Minibinder mutations against a Rothia DUF3298 domain-containing protein

Target sequence: MDVSAAGFTDMQVTAAGETGEYFLHGIFKHMPFSIQLSHPADYHGADFTFVAHTMNRASAYRQDAELFLQNILAENPGALGVSEGDRAPDGPLLSLPEFMFYEGSSWSIVFRESPLPIAEPYGILINFCDSKIIGFEDISGSEEI

Starting binder sequence: SEYYEMSEESKEKREELREYIKSVMPEKRGEGGSSGPFRGFRFYNIEEVLTEEEREEKKRLKEELIASRKEDYERQRQ

In silico complex, binder last:
């Protein structure tokens, strides 16, 4: 695949300190992404077809993630930082997606904006395998670099 | 936010919380940090490395931010 002609821009490879991991960062469809690499020369072997396919479905995955979180709100609002008796948020729960692709078919979206308390101050992470949500994470303890 | 307008008070409180987190993190885990390569941050389990006093201060700042954001949401809802 000619990645520039397919719409991938701003691509850089960075090293993850001393872990021996490398990450390809870039922009697709005005959304940031990163891809975990085992070796810096491996970026030509990254699965850009999967990345493009996934990111082209960003709105559908956001809707899936919102339904997933709404179901949690209905059953256990405390898991998302919502107190009993508090009014559930109206309108969109998730915005400003950033994508991360790991080995195989594991990947995540960080939604950088959300009215859910768990999302302050860095956003909320939704984990996927293939097309299925496998969970969420509280990333409020993350380090900015 | 594009969906929820963030007041200037809320922007200041979010920045205050982020700055507090930055101030306590580098000293706790200088080596072998997480591999969370989203643009501009890494994931940590910060709660395990904070002192009780640091956890309480983080909680206070977060609660103030959340309260300010609730006012933002209520203003936009009306």
């Amino acid at each position: 695949m000619d990645v520039s002609a397919a719409g991938f821009t701003d691509m850089q490879v960075t090293a993850a300190g001393e872990t021996g991991e490398y990450f390809l960062h870039g922009i697709f469809k005005h959304m940031p992404f990163s891809i975990q690499l085992s070796h810096p020369a491996d970026y030509h072997g990254a699965d850009f077809t999967f990345v493009a396919h996934t990111m082209n479905r960003a709105s559908a995955y956001r809707q899936d993630a919102e339904l997933f979180l709404q179901n949690i709100l209905a059953e256990n609002p405390g898991a998302l930082g919502v107190s009993e008796g508090d009014r559930a948020p109206d309108g969109p729960l998730l915005s400003l997606p950033e994508f991360m692709f790991y080995e195989g078919s594991s990947w995540s979206i960080v939604f950088r904006e959300s009215p859910l308390p768990i999302a302050e101050p860095y956003g909320i992470l939704i984990n996927f395998c293939d097309s299925k949500i496998i969970g969420f994470e509280d990333i409020s303890g993350s380090e900015e670099i | 936010s594009e969906y929820y307008e963030m007041s200037e008070e809320s922007k200041e409180k979010r920045e205050e919380l982020r700055e507090y987190i930055k101030s306590v993190m580098p000293e706790k885990r200088g080596e072998g940090g997480s591999s969370g390569p989203f643009r501009g941050f890494r994931f940590y389990n910060i709660e395990e490395v904070l002192t009780e006093e640091e956890r309480e201060e983080k909680k206070r700042l977060k609660e103030e931010l959340i309260a300010s954001r609730k006012e933002d949401y209520e203003r936009q809802r009306q």

All structures and effects described here were computed, not measured, with each design judged at its predicted interface.

1. The first mutant, Arg18→Lys with Gly36→Pro, was predicted to leave binding about unchanged. In the binder's first helix, Lys18 kept arginine's contacts with target Pro121 and Tyr122 but lost the hydrogen bond to the Pro121 backbone, and it still placed a positive charge near target Arg112. Loop position 36 made no lasting contact either way. The starting design remained the parent sequence, the best so far and the basis for the next mutant.

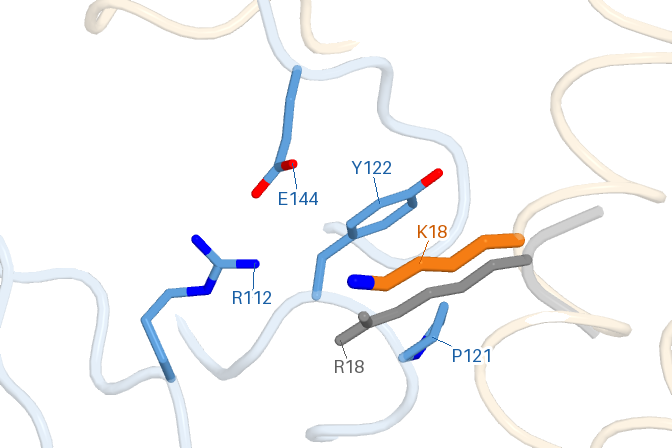
Arg18→Lys beside target Arg112, Pro121 and Tyr122, with the old side chain gray, the new one orange and target residues blue. Dashes in these pictures mark polar contacts in a single prediction; the text goes by what most predictions agree on, which may be fewer bonds.

2. Together, Ser35→Gly, Lys62→Gly and Leu65→Thr were predicted to diminish binding. Lys62, in the second helix, had lain against target Glu120 and hydrogen-bonded to its backbone, whereas glycine only grazed target Pro117. Thr65 still touched Glu120, loop position 35 lost a faint contact with target Phe23, and the binder shifted. Losing lysine's reach was a plausible cause, though it was not tested alone. The parent sequence stayed.

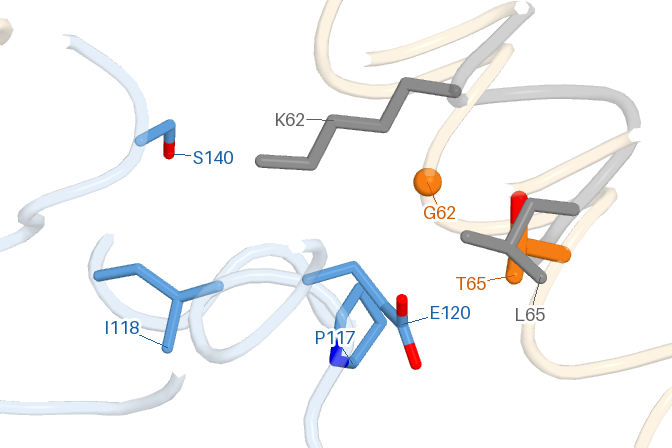
Lys62→Gly and Leu65→Thr near target Pro117, Ile118, Glu120 and Ser140.

3. Combining Arg18→Lys, Phe38→Ile and Gly40→Ser was predicted to boost binding. Lys18 behaved as before, which pointed tentatively to the loop mutations. Phe38 had rested on target Met100, Val110 and Leu125, but Ile38 met target Thr19 instead. Ser40 exchanged glycine's backbone hydrogen bond with target Ile145 for contact with target Tyr102. As the pose shifted, binder Phe41 left target Glu144 for Phe23 and Ser34, perhaps a better seat for its ring. This mutant became the parent sequence.

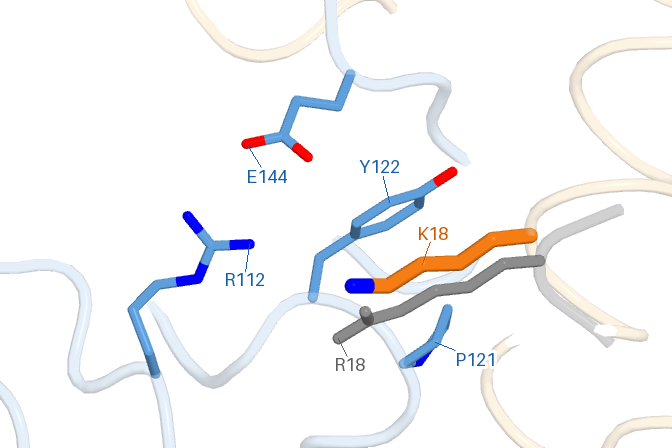
Arg18→Lys with target Arg112, Pro121, Tyr122 and Glu144.

4. Tyr44→His with Leu65→Asp was predicted to diminish binding sharply. No reliable complex emerged, so the explanation could rest only on the old contacts. Tyr44, in the binder's strand, had paired backbone to backbone with target Glu143, which histidine could in principle also do. Leu65 had leaned on target Glu120, where aspartate would probably be repelled. Neither mutation was kept.

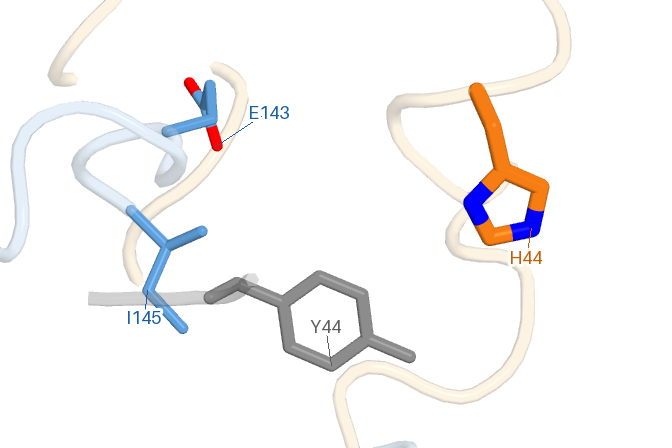
Tyr44→His, overlaid on the parent pose, near target Glu143 and Ile145.

5. For Glu12→Lys, Lys62→Arg and Glu71→Ala, the prediction was greatly diminished binding, with the binder's placement uncertain. Lys62 had hydrogen-bonded to target Ser140 and the Glu120 backbone, roles that arginine can usually fill. Neither helical glutamate had touched the target consistently, so the contacts did not explain the loss. The parent sequence was retained.

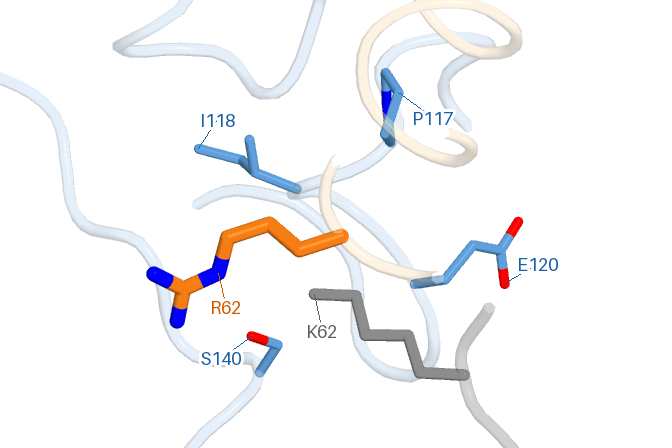
Lys62→Arg, overlaid on the parent pose, near target Pro117, Glu120 and Ser140.

6. The mutant carrying Ser1→Asn, Tyr3→Val and Phe41→Tyr was predicted to diminish binding severely and gave no trustworthy pose. At the binder's N-terminus, Ser1 had brushed target Ser95 and Tyr3 had rested on target Pro92, a contact the shorter valine might miss. Phe41 had nestled against target Phe23, His25 and Ser34, where an added hydroxyl might not fit. All three were discarded.

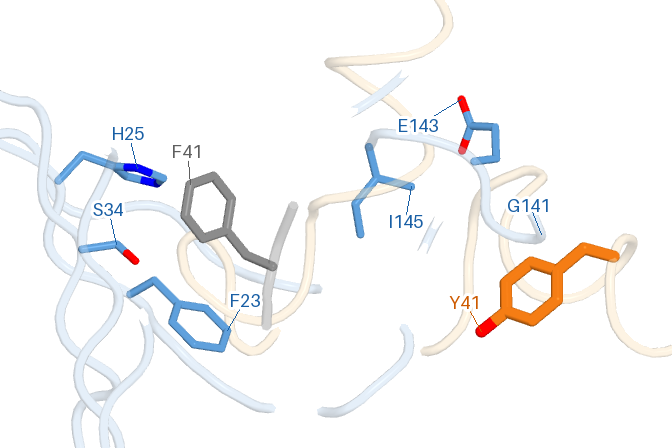
Phe41→Tyr, overlaid on the parent pose, beside target Phe23, His25 and Ser34.

7. Ile38→Pro, Lys59→Glu and Lys62→Arg were jointly predicted to boost binding. Arg62 hydrogen-bonded to the backbones of target Pro117 and Glu120, as suits its branched guanidinium group, and still touched target Ser140, though without lysine's hydrogen bond. Pro38 gave up target Thr19, and helical Glu59 made no steady contact. Elsewhere, binder Arg29 gained a salt bridge to target Glu143, while binder Arg42 lost one to target Glu98. Since Lys62→Arg also appeared in mutant 5, its companions evidently mattered. This became the parent sequence.

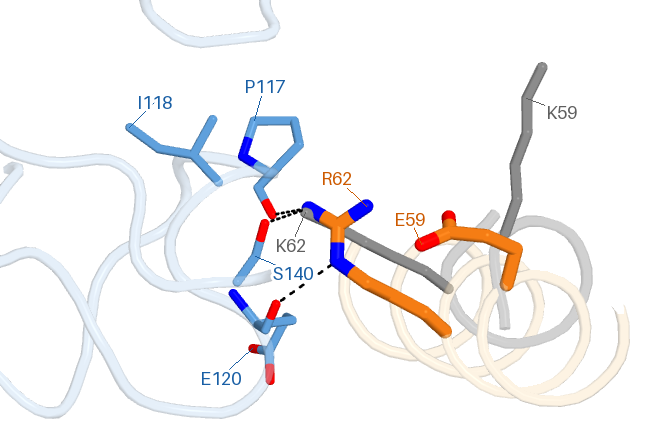
Lys62→Arg and Lys59→Glu, with target Pro117, Ile118, Glu120 and Ser140.

8. With Tyr3→Phe, Arg14→Ser and Arg77→Gln, binding was predicted to diminish steeply, and no dependable pose was found. Tyr3 had touched target Ser95. Arg14, in the first helix, had formed salt bridges with target Glu113 and Glu120. Arg77, in the second, had formed one with target Asp90 despite lying near target Arg87. Neutral replacements could not preserve this charge pairing, a likely cost. The parent sequence stood.

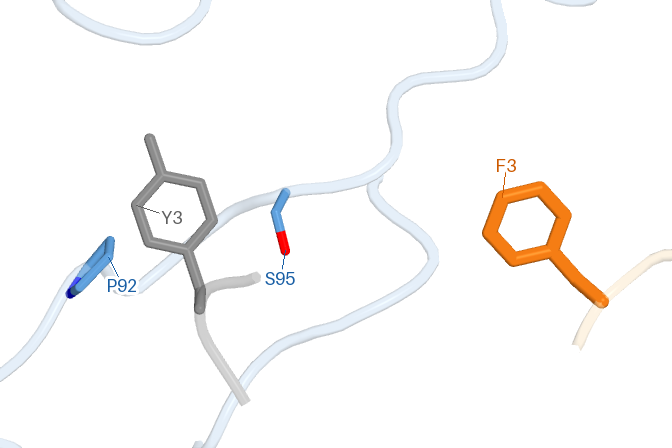
Tyr3→Phe, overlaid on the parent pose, near target Pro92 and Ser95.

9. Tyr3→Trp, Phe41→Ala and Arg42→His were predicted to diminish binding greatly, leaving the pose unresolved. Phe41 had by now settled among target Phe23, Gln36, Met100 and Tyr102, a largely nonpolar patch that alanine could scarcely cover. Arg42 had touched target Phe23 and Met100 and hydrogen-bonded to the Ile145 backbone. Histidine's shorter reach, or tryptophan's bulk beside target Ser95, may have contributed. None was carried forward.

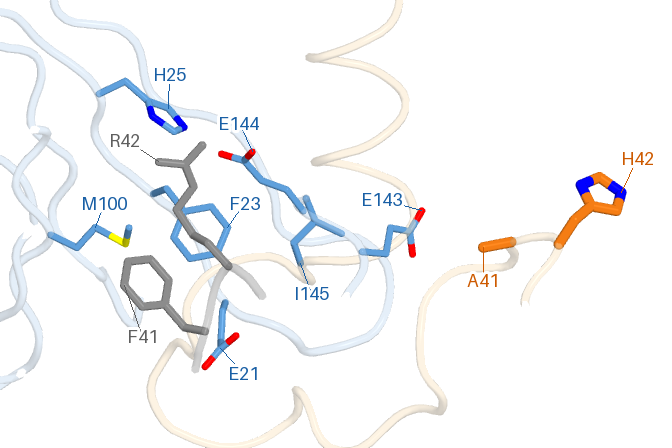
Arg42→His and Phe41→Ala, overlaid on the parent pose, near target Phe23, Met100 and Ile145.

10. Pairing Ile46→Asn with Arg77→His was predicted to diminish binding markedly, with no convincing complex. Ile46, just beyond the strand, had made a backbone hydrogen bond with target Gly141 and lain along target Ser142 and Glu143. Asparagine offered less nonpolar surface there, and the mostly uncharged histidine was unlikely to keep the salt bridge to target Asp90. The parent sequence was unchanged.

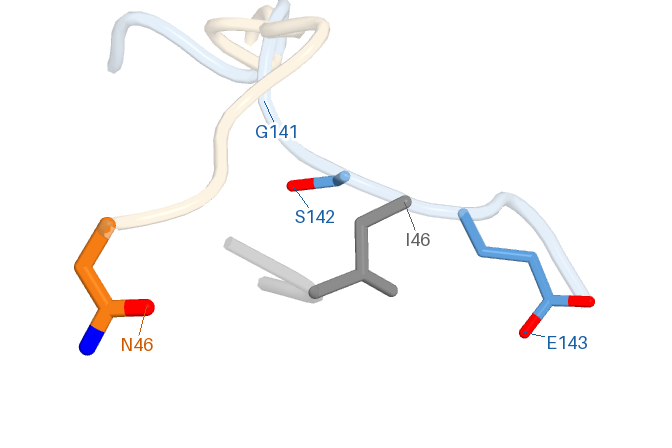
Ile46→Asn, overlaid on the parent pose, beside target Gly141, Ser142 and Glu143.

11. Phe43→Glu, Tyr73→Ala and Arg77→Leu were predicted to diminish binding drastically, and the binder could not be placed reliably. Phe43, in the strand, had sat among target Met100, Tyr122, Ile139 and Glu144, probably a poor site for a carboxylate. Tyr73, in the second helix, had covered target Pro115 and hydrogen-bonded to target Glu113 and the Ser114 backbone, all beyond alanine's reach. Leu77 again removed the charge facing target Asp90. The mutant was dropped.

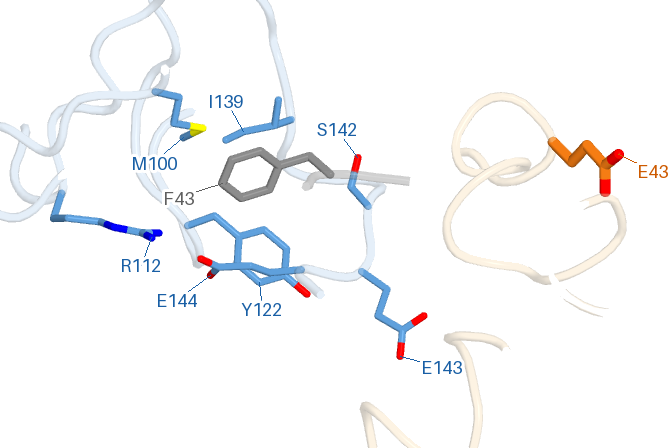
Phe43→Glu, overlaid on the parent pose, among target Met100, Tyr122, Ile139 and Glu144.

12. The combination Phe43→Arg, Leu65→Asn and Lys70→Asn was predicted to diminish binding heavily and yielded no credible pose. Mutants with either charge at position 43 had now fared badly, consistent with a site that prefers a hydrophobic ring. Asn65 also put a polar group where leucine had met target Glu120 and Pro121. Helical Lys70 had only skimmed target Asp86. The parent sequence was kept.

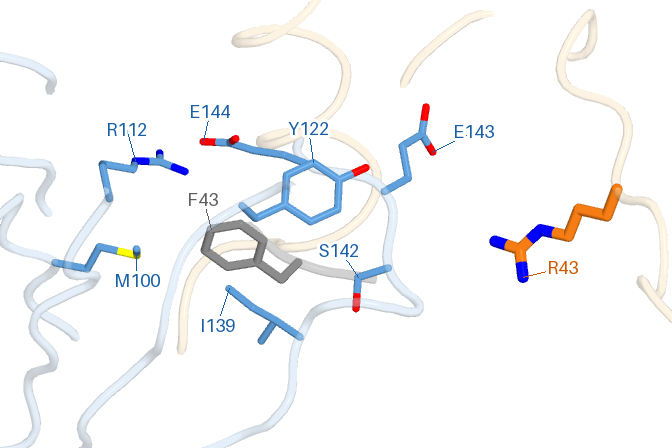
Phe43→Arg, overlaid on the parent pose, near target Met100, Arg112, Tyr122 and Ile139.

13. Binding was predicted to diminish sharply with Met25→Ile, Glu47→Gln and Arg77→Trp, and the pose was in doubt. Met25, in the first helix, had touched target Glu143, and loop residue Glu47 had touched target Gly141. Both replacements were fairly conservative, whereas tryptophan could not supply a salt bridge to target Asp90. Every mutant lacking Arg77 had scored poorly, though always with other mutations present. This one was set aside too.

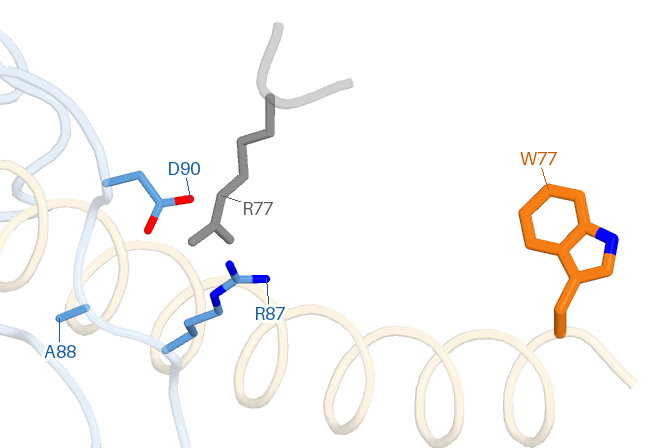
Arg77→Trp, overlaid on the parent pose, beside target Arg87, Ala88 and Asp90.

14. Leu17→Phe with Leu65→Lys was predicted to diminish binding severely, without a well-defined complex. Both leucines, one from each helix, had touched target Pro121, and phenylalanine may have crowded it. Lysine might have paired with nearby target Glu120, yet the results at position 65 suggested that leucine's nonpolar shape mattered more than charge. The parent sequence remained.

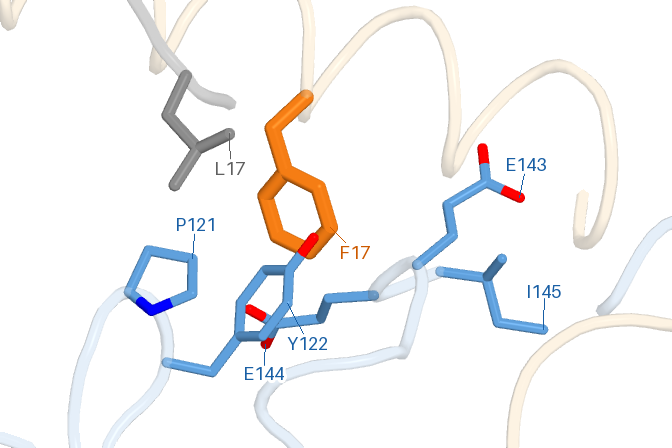
Leu17→Phe, overlaid on the parent pose, near target Pro121 and Tyr122.

15. Tyr4→Phe, Ile66→Ala and Lys70→Phe were predicted to diminish binding greatly, with no secure placement. Tyr4, in the N-terminal loop, had touched target Pro115 and hydrogen-bonded to the backbones of target Gly91 and Pro92, bonds that may have needed its hydroxyl. Alanine would shrink the helical contact that Ile66 made with target Pro117 and Glu120, and Phe70 removed a charge near target Asp86. None was adopted.

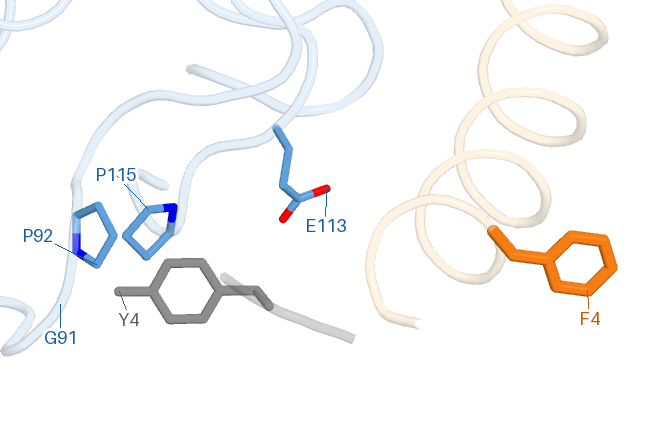
Tyr4→Phe, overlaid on the parent pose, near target Gly91, Pro92 and Pro115.

16. Met6→Ile with Pro26→Ala was predicted to boost binding. Neither original residue had made steady contact. Ile6, in the N-terminal loop, just reached target Glu113, Ala26 stayed clear, and binder Phe41 gained contact with target Phe101. These small differences hardly explained the gain, although replacing proline may have steadied the first helix. This mutant became the parent sequence.

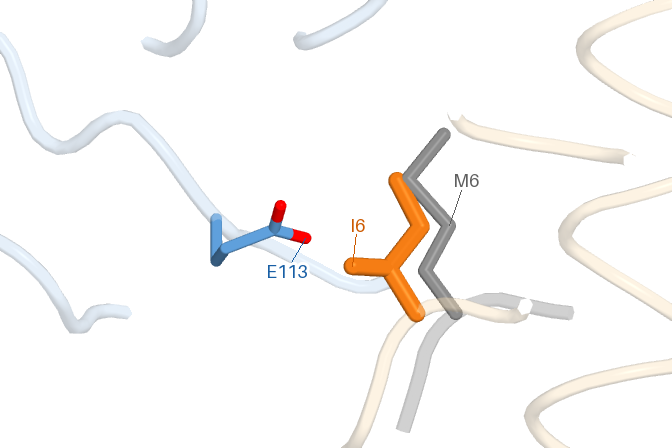
Met6→Ile beside target Glu113.

17. Met25→Gly, Arg39→Lys and Ile66→Met were predicted to diminish binding steeply, leaving no reliable pose. Glycine removed the side chain that had touched target Glu143 and may have loosened the helix. Loop residue Arg39 had formed a salt bridge with target Glu137, which the shorter lysine might miss, and methionine may have fitted target Pro117 and Glu120 less snugly than isoleucine. The parent sequence was retained.

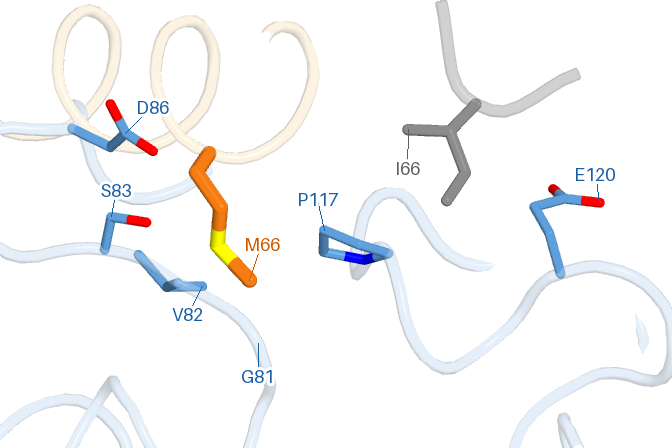
Ile66→Met, overlaid on the parent pose, near target Asp86, Pro117 and Glu120.

Mutant 16 was the best overall, with a confidently modelled interface and far better predicted binding than the start. It carried Met6→Ile, Arg18→Lys, Pro26→Ala, Phe38→Pro, Gly40→Ser, Lys59→Glu and Lys62→Arg.

Final binder sequence: SEYYEISEESKEKREELKEYIKSVMAEKRGEGGSSGPPRSFRFYNIEEVLTEEEREEKERLREELIASRKEDYERQRQ

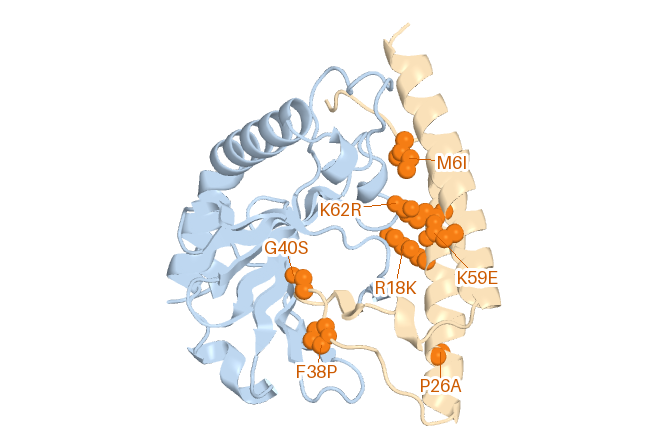
The final complex, with the target pale blue, the binder pale orange and side chains that differ from the start as orange spheres.

Because mutations always came in groups, individual preferences remained inferences. The predictions favored binder phenylalanines at 41 and 43, on the target surface around Phe23, Met100, Tyr102, Tyr122 and Ile139. They also favored backbone pairing of binder residues 42, 44 and 46 with target Ile145, Glu143 and Gly141. The target's exposed Pro92, Pro115, Pro117 and Pro121 were best covered by binder tyrosines at 3, 4 and 73 and aliphatic side chains at 17, 65 and 66.

Around these contacts, the predictions favored binder arginines: 14 and 69 for target Glu113 and Glu120, 29 for Glu143, 39 for Glu137, 42 for Glu144 and 77 for Asp90, with a long hydrogen-bond donor at 62 to reach the backbone at target Glu120. They argued against charge at binder position 43, polar residues at 65, trimming the aromatic anchors, and giving up the salt bridges of Arg14 and Arg77.